Q: The target is Activator of Hsp90 ATPase homologue 1/2-like C-terminal domain-containing protein, from Actinomycetes.

Target sequence: MTTRPPGDPGLTTARSSSTARTDRGYSTSYTVEQSPEEVFAAILDVRAWWTGQVEGRTDEVGAEFSYRHPPQHYSLQRVVELEPGRRVVWRVTDSHLSFISEPGEWTGSEIVFDIVSAAGGTELRFTHVGLVPDVECFDACSMAWVHYVNGSLRSLITTGAGLPDPW

Starting minibinder: DEEEEEDEEDDEEEEYERLLMRLFFILIRMIQELQELLNDLANSSDKDEDGEDDEEFVKQLRKLKQKLMKEMREIFEEYQELEEAR

Folding the sequences together gives this model.
């Protein structure tokens, strides 16, 4: 590939360019009034906001849980880090995304939630390390994360309920 | 009769955003079916007498997939612009 994708990494402050700067993967962030402990608890309640089919433990280091949204998505996440009120990290250990030519593309990536005290509340920083513009699912997976992280998880934190799938 | 109802002007913008997200996921399903077809064609490695036409057909399907992926990106960018305008 001889050209760079939109969102050239030289751009540091534009809304679209913040994703290109953030630790080699798709990222987003927002602030809520709830405490870091409430944000942490909401993240761990994966079934409440990532509303496909979630099976397995999500709240213990070393546990694995699967996420399915048939027919296009299967992934297996291992919880590799839990720091109460501060950080959650999942390693994707298996995946099958049937709409791309390399369906195991998520395997080996990391999904990172950082929770930071901020003026006016608590900041949640989400990063999918390895979900970079060059990978085939970037646009599709990034938009799904907008729905689930910026929409559903934020709603779970602020109102107590996630959002239904839009379809 | 009392009904719980959201602000209609803001609801129209939220409805449009939800429709964009729905369209986005519909496109993913179409791309998934297209990828299955491409996989089936690749697994049928034998070429008929019209092998050149089959190669051109596969090329056009890949080009269609790329176009649909680009359309998804454009929908996503429009969605993000509407969210930022709020």
């Amino acid at each position: 590939m001889t050209t760079r994708p939109p969102g050239d990494p030289g751009l540091t402050t534009a809304r679209s360019s913040s994703t290109a700067r953030t630790d080699r993967g798709y990222s987003t962030s927002y602030t809520v009034e709830q405490s870091p402990e409430e944000v942490f608890a909401a993240i761990l309640d994966v079934r409440a906001w990532w509303t496909g089919q979630v099976e397995g433990r999500t709240d213990e280091v070393g546990a694995e849980f699967s996420y399915r949204h048939p027919p296009q998505h299967y992934s297996l996440q291992r919880v590799v880090e839990l720091e109460p009120g501060r950080r959650v990290v999942w390693r994707v250990t298996d995946s099958h995304l049937s709409f791309i030519s390399e369906p195991g593309e998520w395997t080996g990536s990391e999904i990172v939630f950082d929770i930071v005290s901020a003026a006016g509340g608590t900041e949640l920083r989400f990063t999918h390390v390895g979900l970079v513009p060059d990978v085939e699912c970037f646009d599709a997976c990034s938009m799904a994360w907008v729905h689930y992280v910026n929409g559903s998880l934020r709603s779970l934190i602020t109102t107590g309920a996630g959002l239904p799938d839009p379809w | 009769d009392e009904e719980e109802e959201e602000d209609e002007e803001d609801d129209e913008e939220e409805e449009y955003e939800r429709l964009l997200m729905r369209l986005f996921f519909i496109l993913i399903r179409m791309i998934q079916e297209l990828q299955e077809l491409l996989n089936d064609l690749a697994n049928s490695s034998d070429k008929d007498e019209d092998g050149e036409d089959d190669e051109e057909f596969v090329k056009q399907l890949r080009k269609l997939k790329q176009k649909l992926m680009k359309e998804m990106r454009e929908i996503f960018e429009e969605y993000q612009e509407l969210e930022e305008a709020r």

A: All structures and outcomes here are computed predictions, untested by experiment.

Q: The first design makes F24I and Q35W in the binder's first helix. F24 lies against target D139, A140 and M143, and Q35 against target F99, I100 and S101. Is predicted binding unchanged?

A: No, it falls sharply, and no reliable bound structure emerges. Isoleucine may fill less space than the ring, or tryptophan may crowd the target's loop, but the effects can't be separated. The starting design remains the parent, the best so far on which substitutions are made.

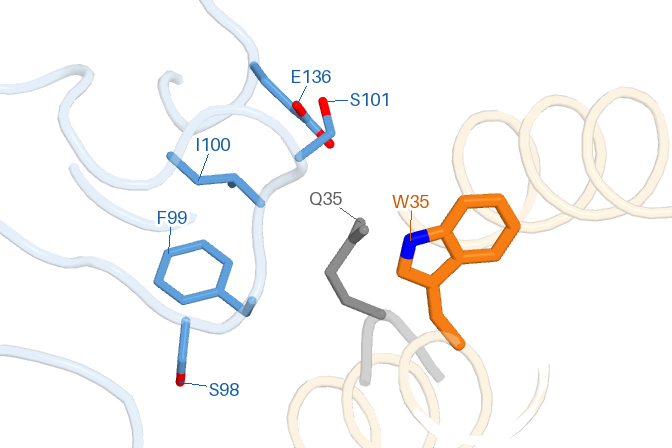
Q35W laid onto the parent's pose near target F99, I100 and S101, with the old side chain gray, the new one orange and target residues blue. The close-ups each come from a single predicted structure, whose polar contacts are dashed; the text counts only contacts that most of the models share.

Q: E84Q changes a residue late in the second helix that has no stable contact with the target. Is the variant expected to retain less affinity than the parent?

A: No, about the same. Q84 also stays free, which probably explains why the charge matters little. Binder R22 meets target P166 and binder M69 leaves target E136. The parent stays.

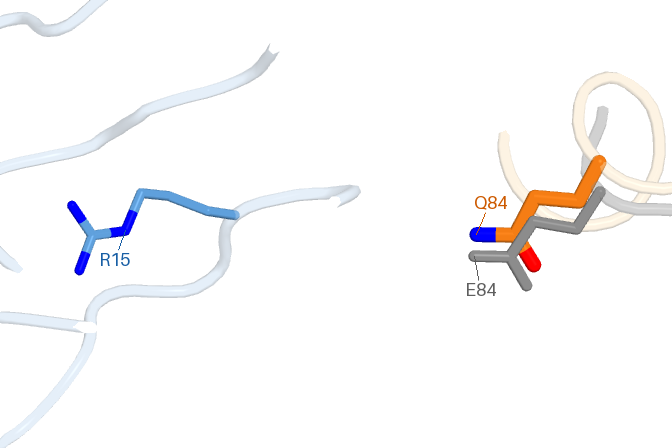
E84Q, with target R15.

Q: I28V shortens a first-helix residue touching target Q72, F99 and A140. Is this a stronger binder in the predictions?

A: No, weaker. Valine reaches only F99, and binder Q35 loses target S101. In this parent, the missing carbon seems to loosen the fit, so I28 stays.

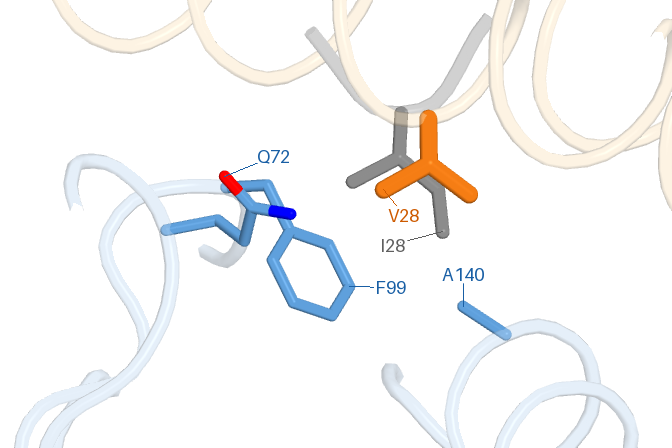
I28V, with target Q72, F99 and A140.

Q: F76, in the second helix, rests against target S142, M143 and V146. Verdict on F76K?

A: Highly beneficial for predicted binding. Lysine gives up V146 but lies along M143 and D139, forming a salt bridge with D139 and a hydrogen bond to S142. The site apparently suits a chain whose carbons cover the methionine while its charged tip reaches polar partners. This design becomes the parent.

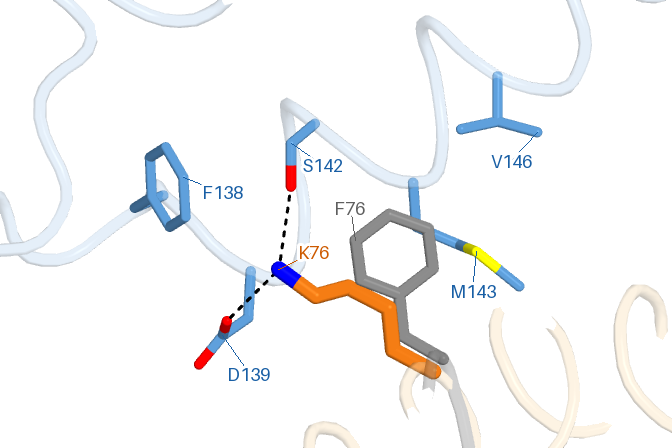
F76K, with target D139, S142, M143 and V146.

Q: I'm thinking about M21L with K65P. M21, in the first helix, touches target M143, H147 and P166, while K65, in the second, forms a salt bridge with target E136. Worth it?

A: Probably not; binding is predicted to fall steeply, with no dependable placement on the target. Proline removes the charge and tends to break helices, and branched leucine may fit less well than flexible methionine. Either could be responsible, and neither is kept.

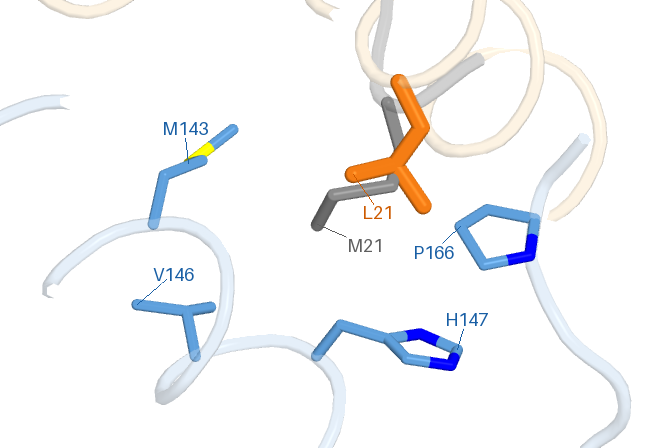
M21L laid onto the parent's pose, with target M143, H147 and P166.

Q: K65E alone reverses the charge of the lysine paired with target E136. Does that leave modelled binding unchanged?

A: No, it drops greatly, and the binder's position becomes uncertain. An acid facing E136 probably turns attraction into repulsion. As a lone substitution, it shows that this position matters. K65 stays.

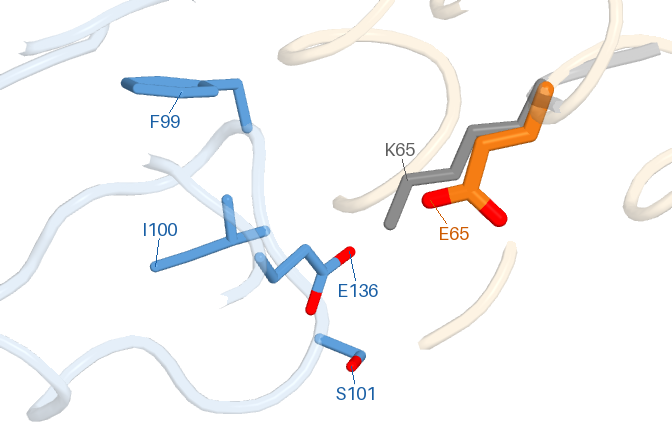
K65E laid onto the parent's pose, with target E136 and F99.

Q: Next come Q32E and I75V. In the parent, first-helix Q32 touches target P71, Q72, S98 and F99, while second-helix I75 has no lasting target contact. Does the variant retain less predicted affinity?

A: Yes, less. E32 keeps F99 and hydrogen-bonds to S98 but loses P71 and Q72, and V75 stays off the target. A charge may be unwelcome against this partly nonpolar surface, though valine could also weaken the binder's helix. Both are dropped.

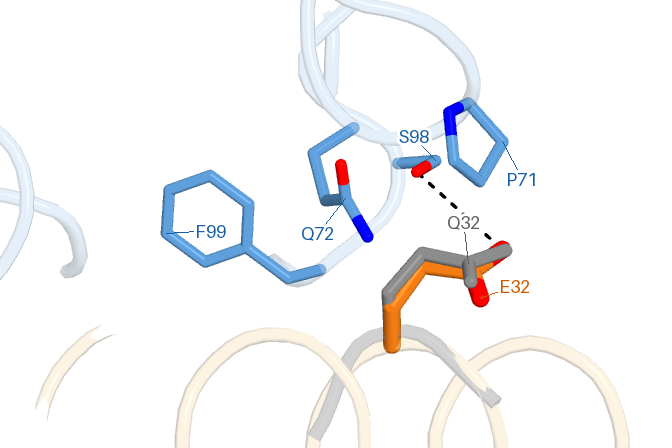
Q32E, with target P71, Q72, S98 and F99.

Q: I31E replaces a first-helix residue lying against target F99, and K76Y replaces the lysine that engages target D139, S142 and M143. Is the pair predicted to bind more strongly?

A: No, far more weakly, without a convincing bound arrangement. Glutamate puts a charge beside an aromatic ring, and tyrosine cannot form the salt bridge. Both are plausible costs, and the parent stands.

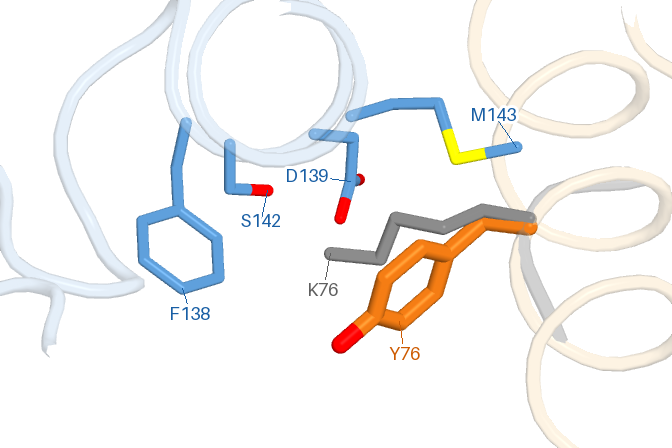
K76Y laid onto the parent's pose, with target D139, S142 and M143.

Q: F25, in the first helix, sits against target A144, P166 and W167. What is the verdict on F25L?

A: Neutral for predicted binding. Leucine keeps P166 and W167 but not A144. Binder Q80 and E83 pick up target V146, while binder I28 loses A140, Q32 loses P71, and K76 loses its hydrogen bond to S142. A smaller hydrophobic side chain seems adequate, but with no gain the parent keeps F25.

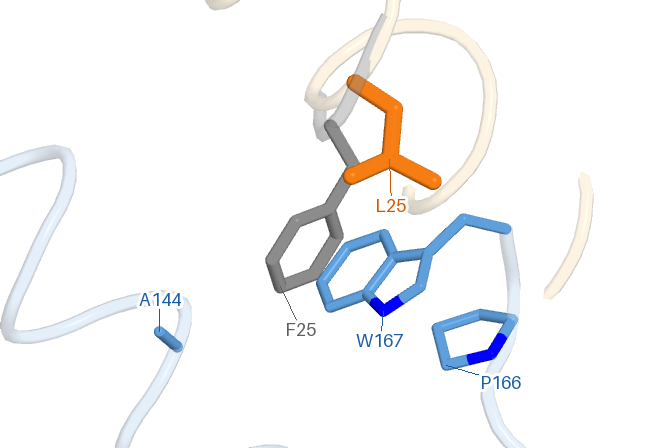
F25L, with target A144, P166 and W167.

Q: What about I28V together with M72Q? Binder I28 touches target Q72, F99 and A140, and binder M72, in the second helix, also touches A140. Worth making?

A: Probably, yes; a gain in binding is predicted. V28 touches F99 and now W167, while the binder's new Q72 only grazes A140. Binder R29 also reaches W167, and binder Q32 hydrogen-bonds to the target's Q72, though it leaves P71 and binder M69 eases away from E136.

The pair may let the first helix settle differently. I28V alone lowered predicted binding, but that was before F76K, and M72Q has no design of its own, so neither can take the credit. Both pass into the new parent.

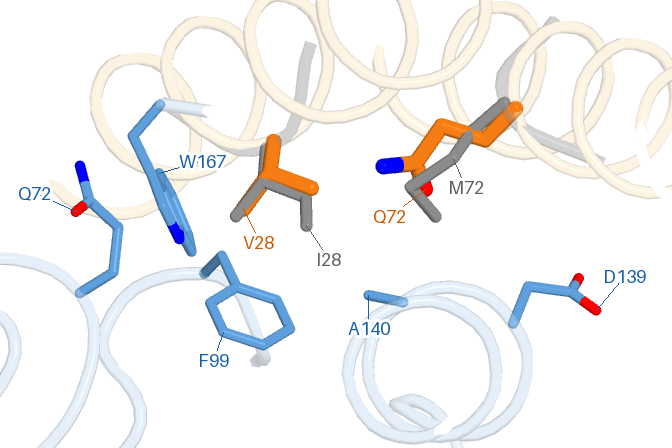
I28V and M72Q, with target Q72, F99, A140 and W167.

Q: Q32E and I75V return on this parent, where binder Q32 hydrogen-bonds to target Q72 and touches S98 and F99. I75 still has no regular target contact. Is computed binding unchanged?

A: No, it goes down. E32 keeps those neighbors but loses the hydrogen bond, and V75 remains away from the target. Unlike glutamine, charged glutamate cannot donate a hydrogen bond, which may matter here. I75V still clouds that reading, and the pair is set aside.

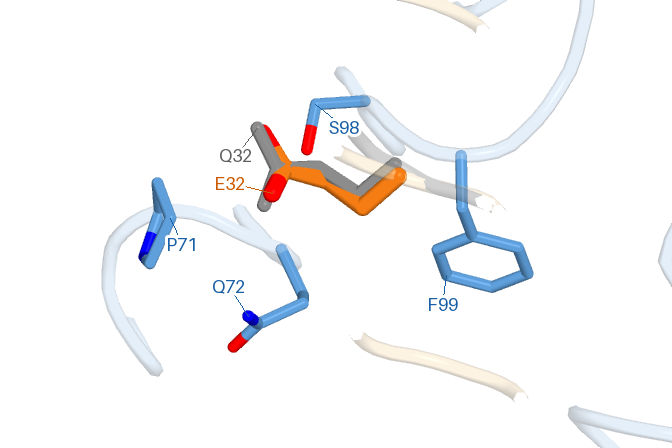
Q32E, with target P71, Q72, S98 and F99.

Q: M69, in the second helix, only brushes target E136 and D139. Would M69F be expected to hold less affinity than the parent?

A: Yes, less. The ring settles against E136, while binder R29 loses target W167. An aromatic ring may be a poor partner for this acidic patch, but the contacts give no clear explanation. M69 stays.

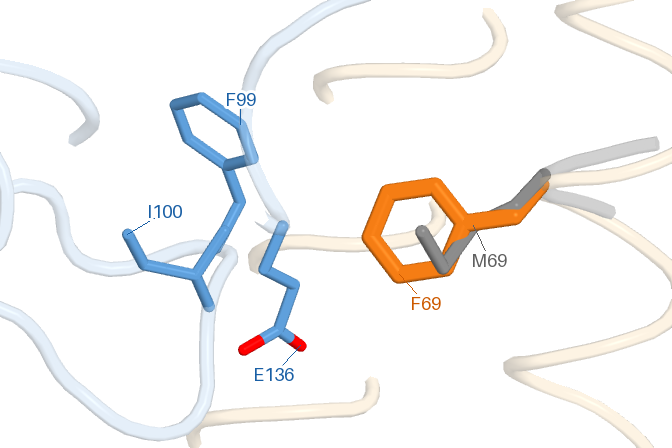
M69F, with target F99, I100 and E136.

Q: E56R reverses a charge in the second helix, at a residue with no steady hold on the target. Is the variant a stronger predicted binder?

A: No, roughly equivalent, probably because R56 is also away from the interface. Elsewhere, binder R22 touches target P166 and hydrogen-bonds to its backbone, binder F25 gains M143, and binder V28 and R29 lose W167. The parent is unchanged.

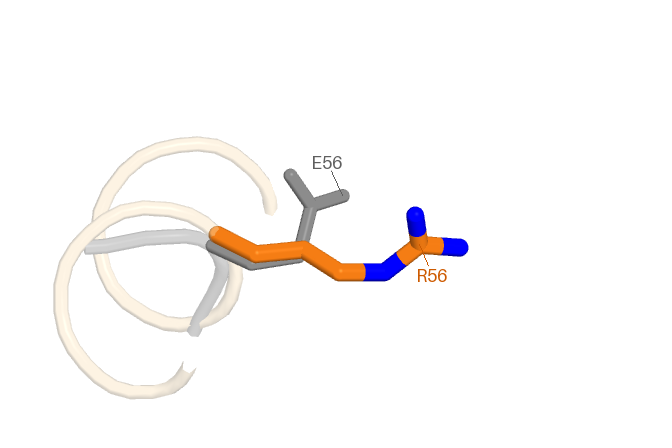
E56R, with the old binder laid onto the new pose and no target residue close enough to draw.

Q: Binder E71, also in the second helix, makes no consistent target contact. Verdict on E71Q?

A: Neutral in the predictions. Glutamine finds no partner on the target either, so this charge seems to contribute little. It isn't carried forward.

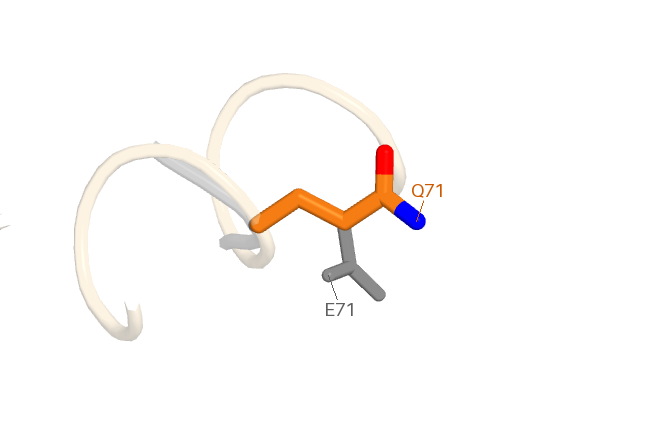
E71Q, with no target residue close enough to draw.

Q: Consider K65A with K76E. These lysines form salt bridges with target E136 and D139 respectively, and K76 also contacts S142 and M143. Worth it?

A: Probably not; a large fall in binding is predicted, and no trustworthy complex forms. Alanine cannot pair with E136, and glutamate would likely repel D139, though their shares are unknown. Both lysines stay.

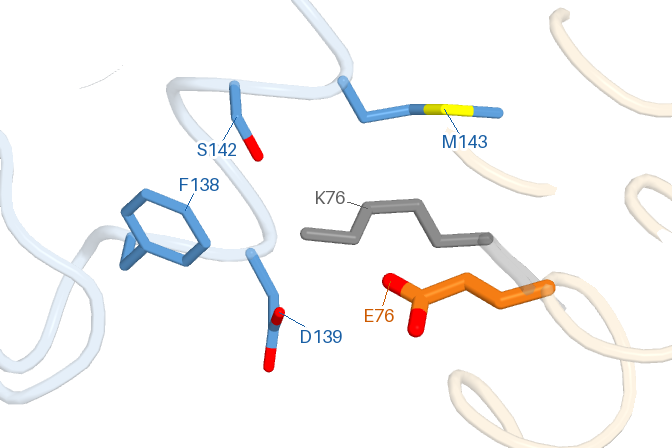
K76E laid onto the parent's pose, with target D139, S142 and M143.

Q: F25Q puts an amide in place of the ring touching target A144, P166 and W167. Does predicted binding stay the same?

A: No, it declines. Q25 keeps only W167. Binder M21 gains W167, but R29 loses it, and binder Q32 loses its hydrogen bond to target Q72. Since leucine was tolerated, the site probably needs hydrophobic character more than a ring. F25 stays.

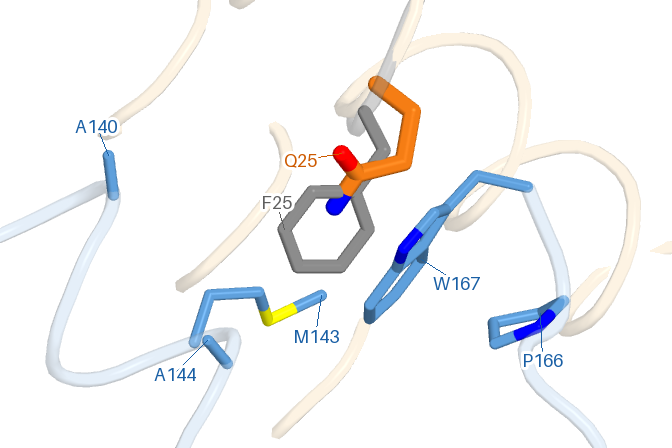
F25Q, with target A144, P166 and W167.

Q: K65D and K76T replace the lysine paired with target E136 and the one touching target D139, S142 and M143. Does this variant retain less modelled affinity?

A: Yes, much less, and its placement is unreliable. Aspartate would face another acid, as in K65E, and threonine is short and uncharged. Losing the charge pairing is the likely cause, without either substitution being singled out. The parent stands.

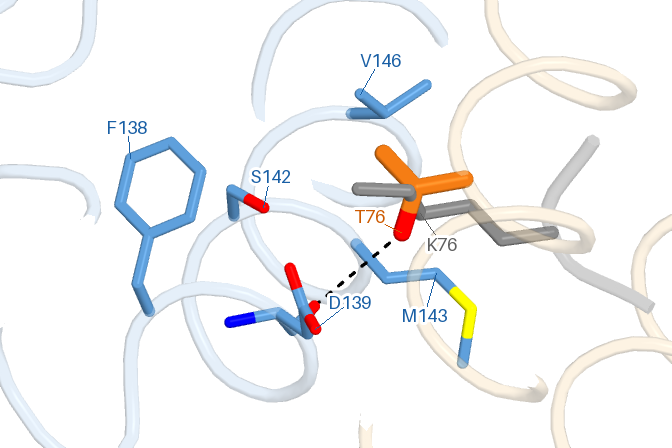
K76T, with target D139, S142 and M143.

Q: F25W enlarges the ring against target A144, P166 and W167, while Q32D shortens and charges the residue that hydrogen-bonds to target Q72 and touches S98 and F99. Is this design predicted to bind more strongly?

A: No, far more weakly, and the binder shifts. W25 touches target Q72, A140 and W167, while D32 keeps only F99. Binder M21, R22 and E83 gain contacts with W167, P166 and V146 respectively, but V28 loses W167, and I31 and Q35 both lose F99. The larger ring may displace the helix, or aspartate may fail to anchor it. Neither is kept.

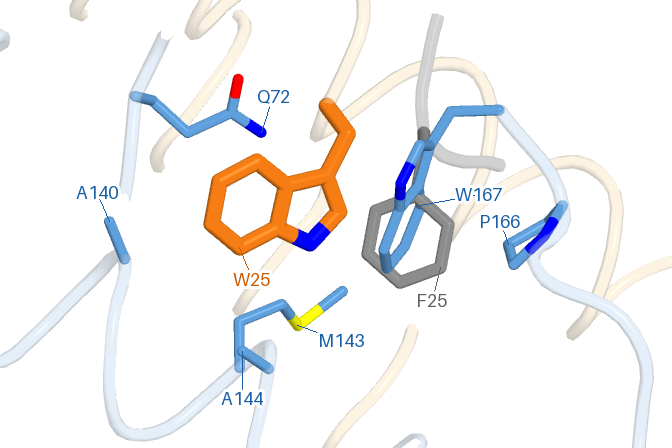
F25W, with target Q72, A140, A144, P166 and W167.

Q: Which design comes out best overall?

A: The one carrying I28V, M72Q and F76K. It has a confidently modelled interface and is predicted to bind far better than the start.

Final sequence: DEEEEEDEEDDEEEEYERLLMRLFFILVRMIQELQELLNDLANSSDKDEDGEDDEEFVKQLRKLKQKLMKEQREIKEEYQELEEAR

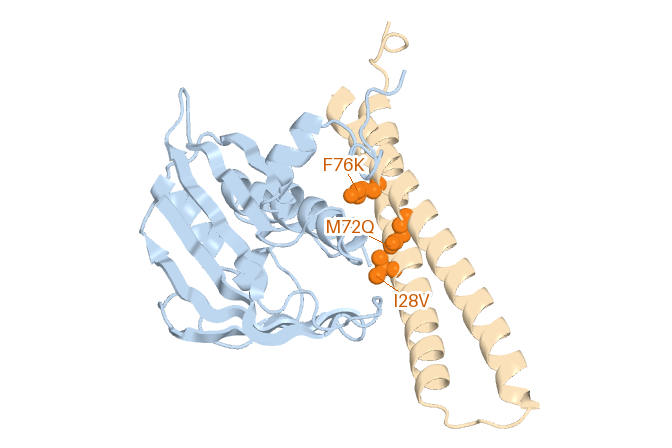
The final complex, with the target pale blue, the binder pale orange and side chains that differ from the start as orange spheres.

Q: What does this target want from a binder?

A: The predictions favor positive charge on the second helix, facing the target's acids: K65 at E136, and R73 and K76 at D139. The evidence is clearest for K65 and K76, each changed on its own. K76 also reaches target S142 and M143, and binder Y79 rests on M143.

On the first helix, they favor hydrophobic side chains. Binder M21 and F24 cover target M143, F25 meets P166 and W167, and V28 and I31 meet F99. Leucine serves about as well at 25, while valine at 28 is favored only alongside M72Q in the K76 parent. Binder R29 lies against target W167, and neutral glutamines at 32 and 35 hydrogen-bond to target Q72 and the backbone of S101. Several of these positions were changed only in pairs or never, so their preferences are less certain.

The predictions argue against an acid at 65, glutamine at 25 and phenylalanine at 69. With less certainty, because other substitutions came along, they also disfavor acids at 31, 32 and 76 and tryptophan at 25 or 35. Charge changes at 56, 71 and 84, off the interface, make little predicted difference.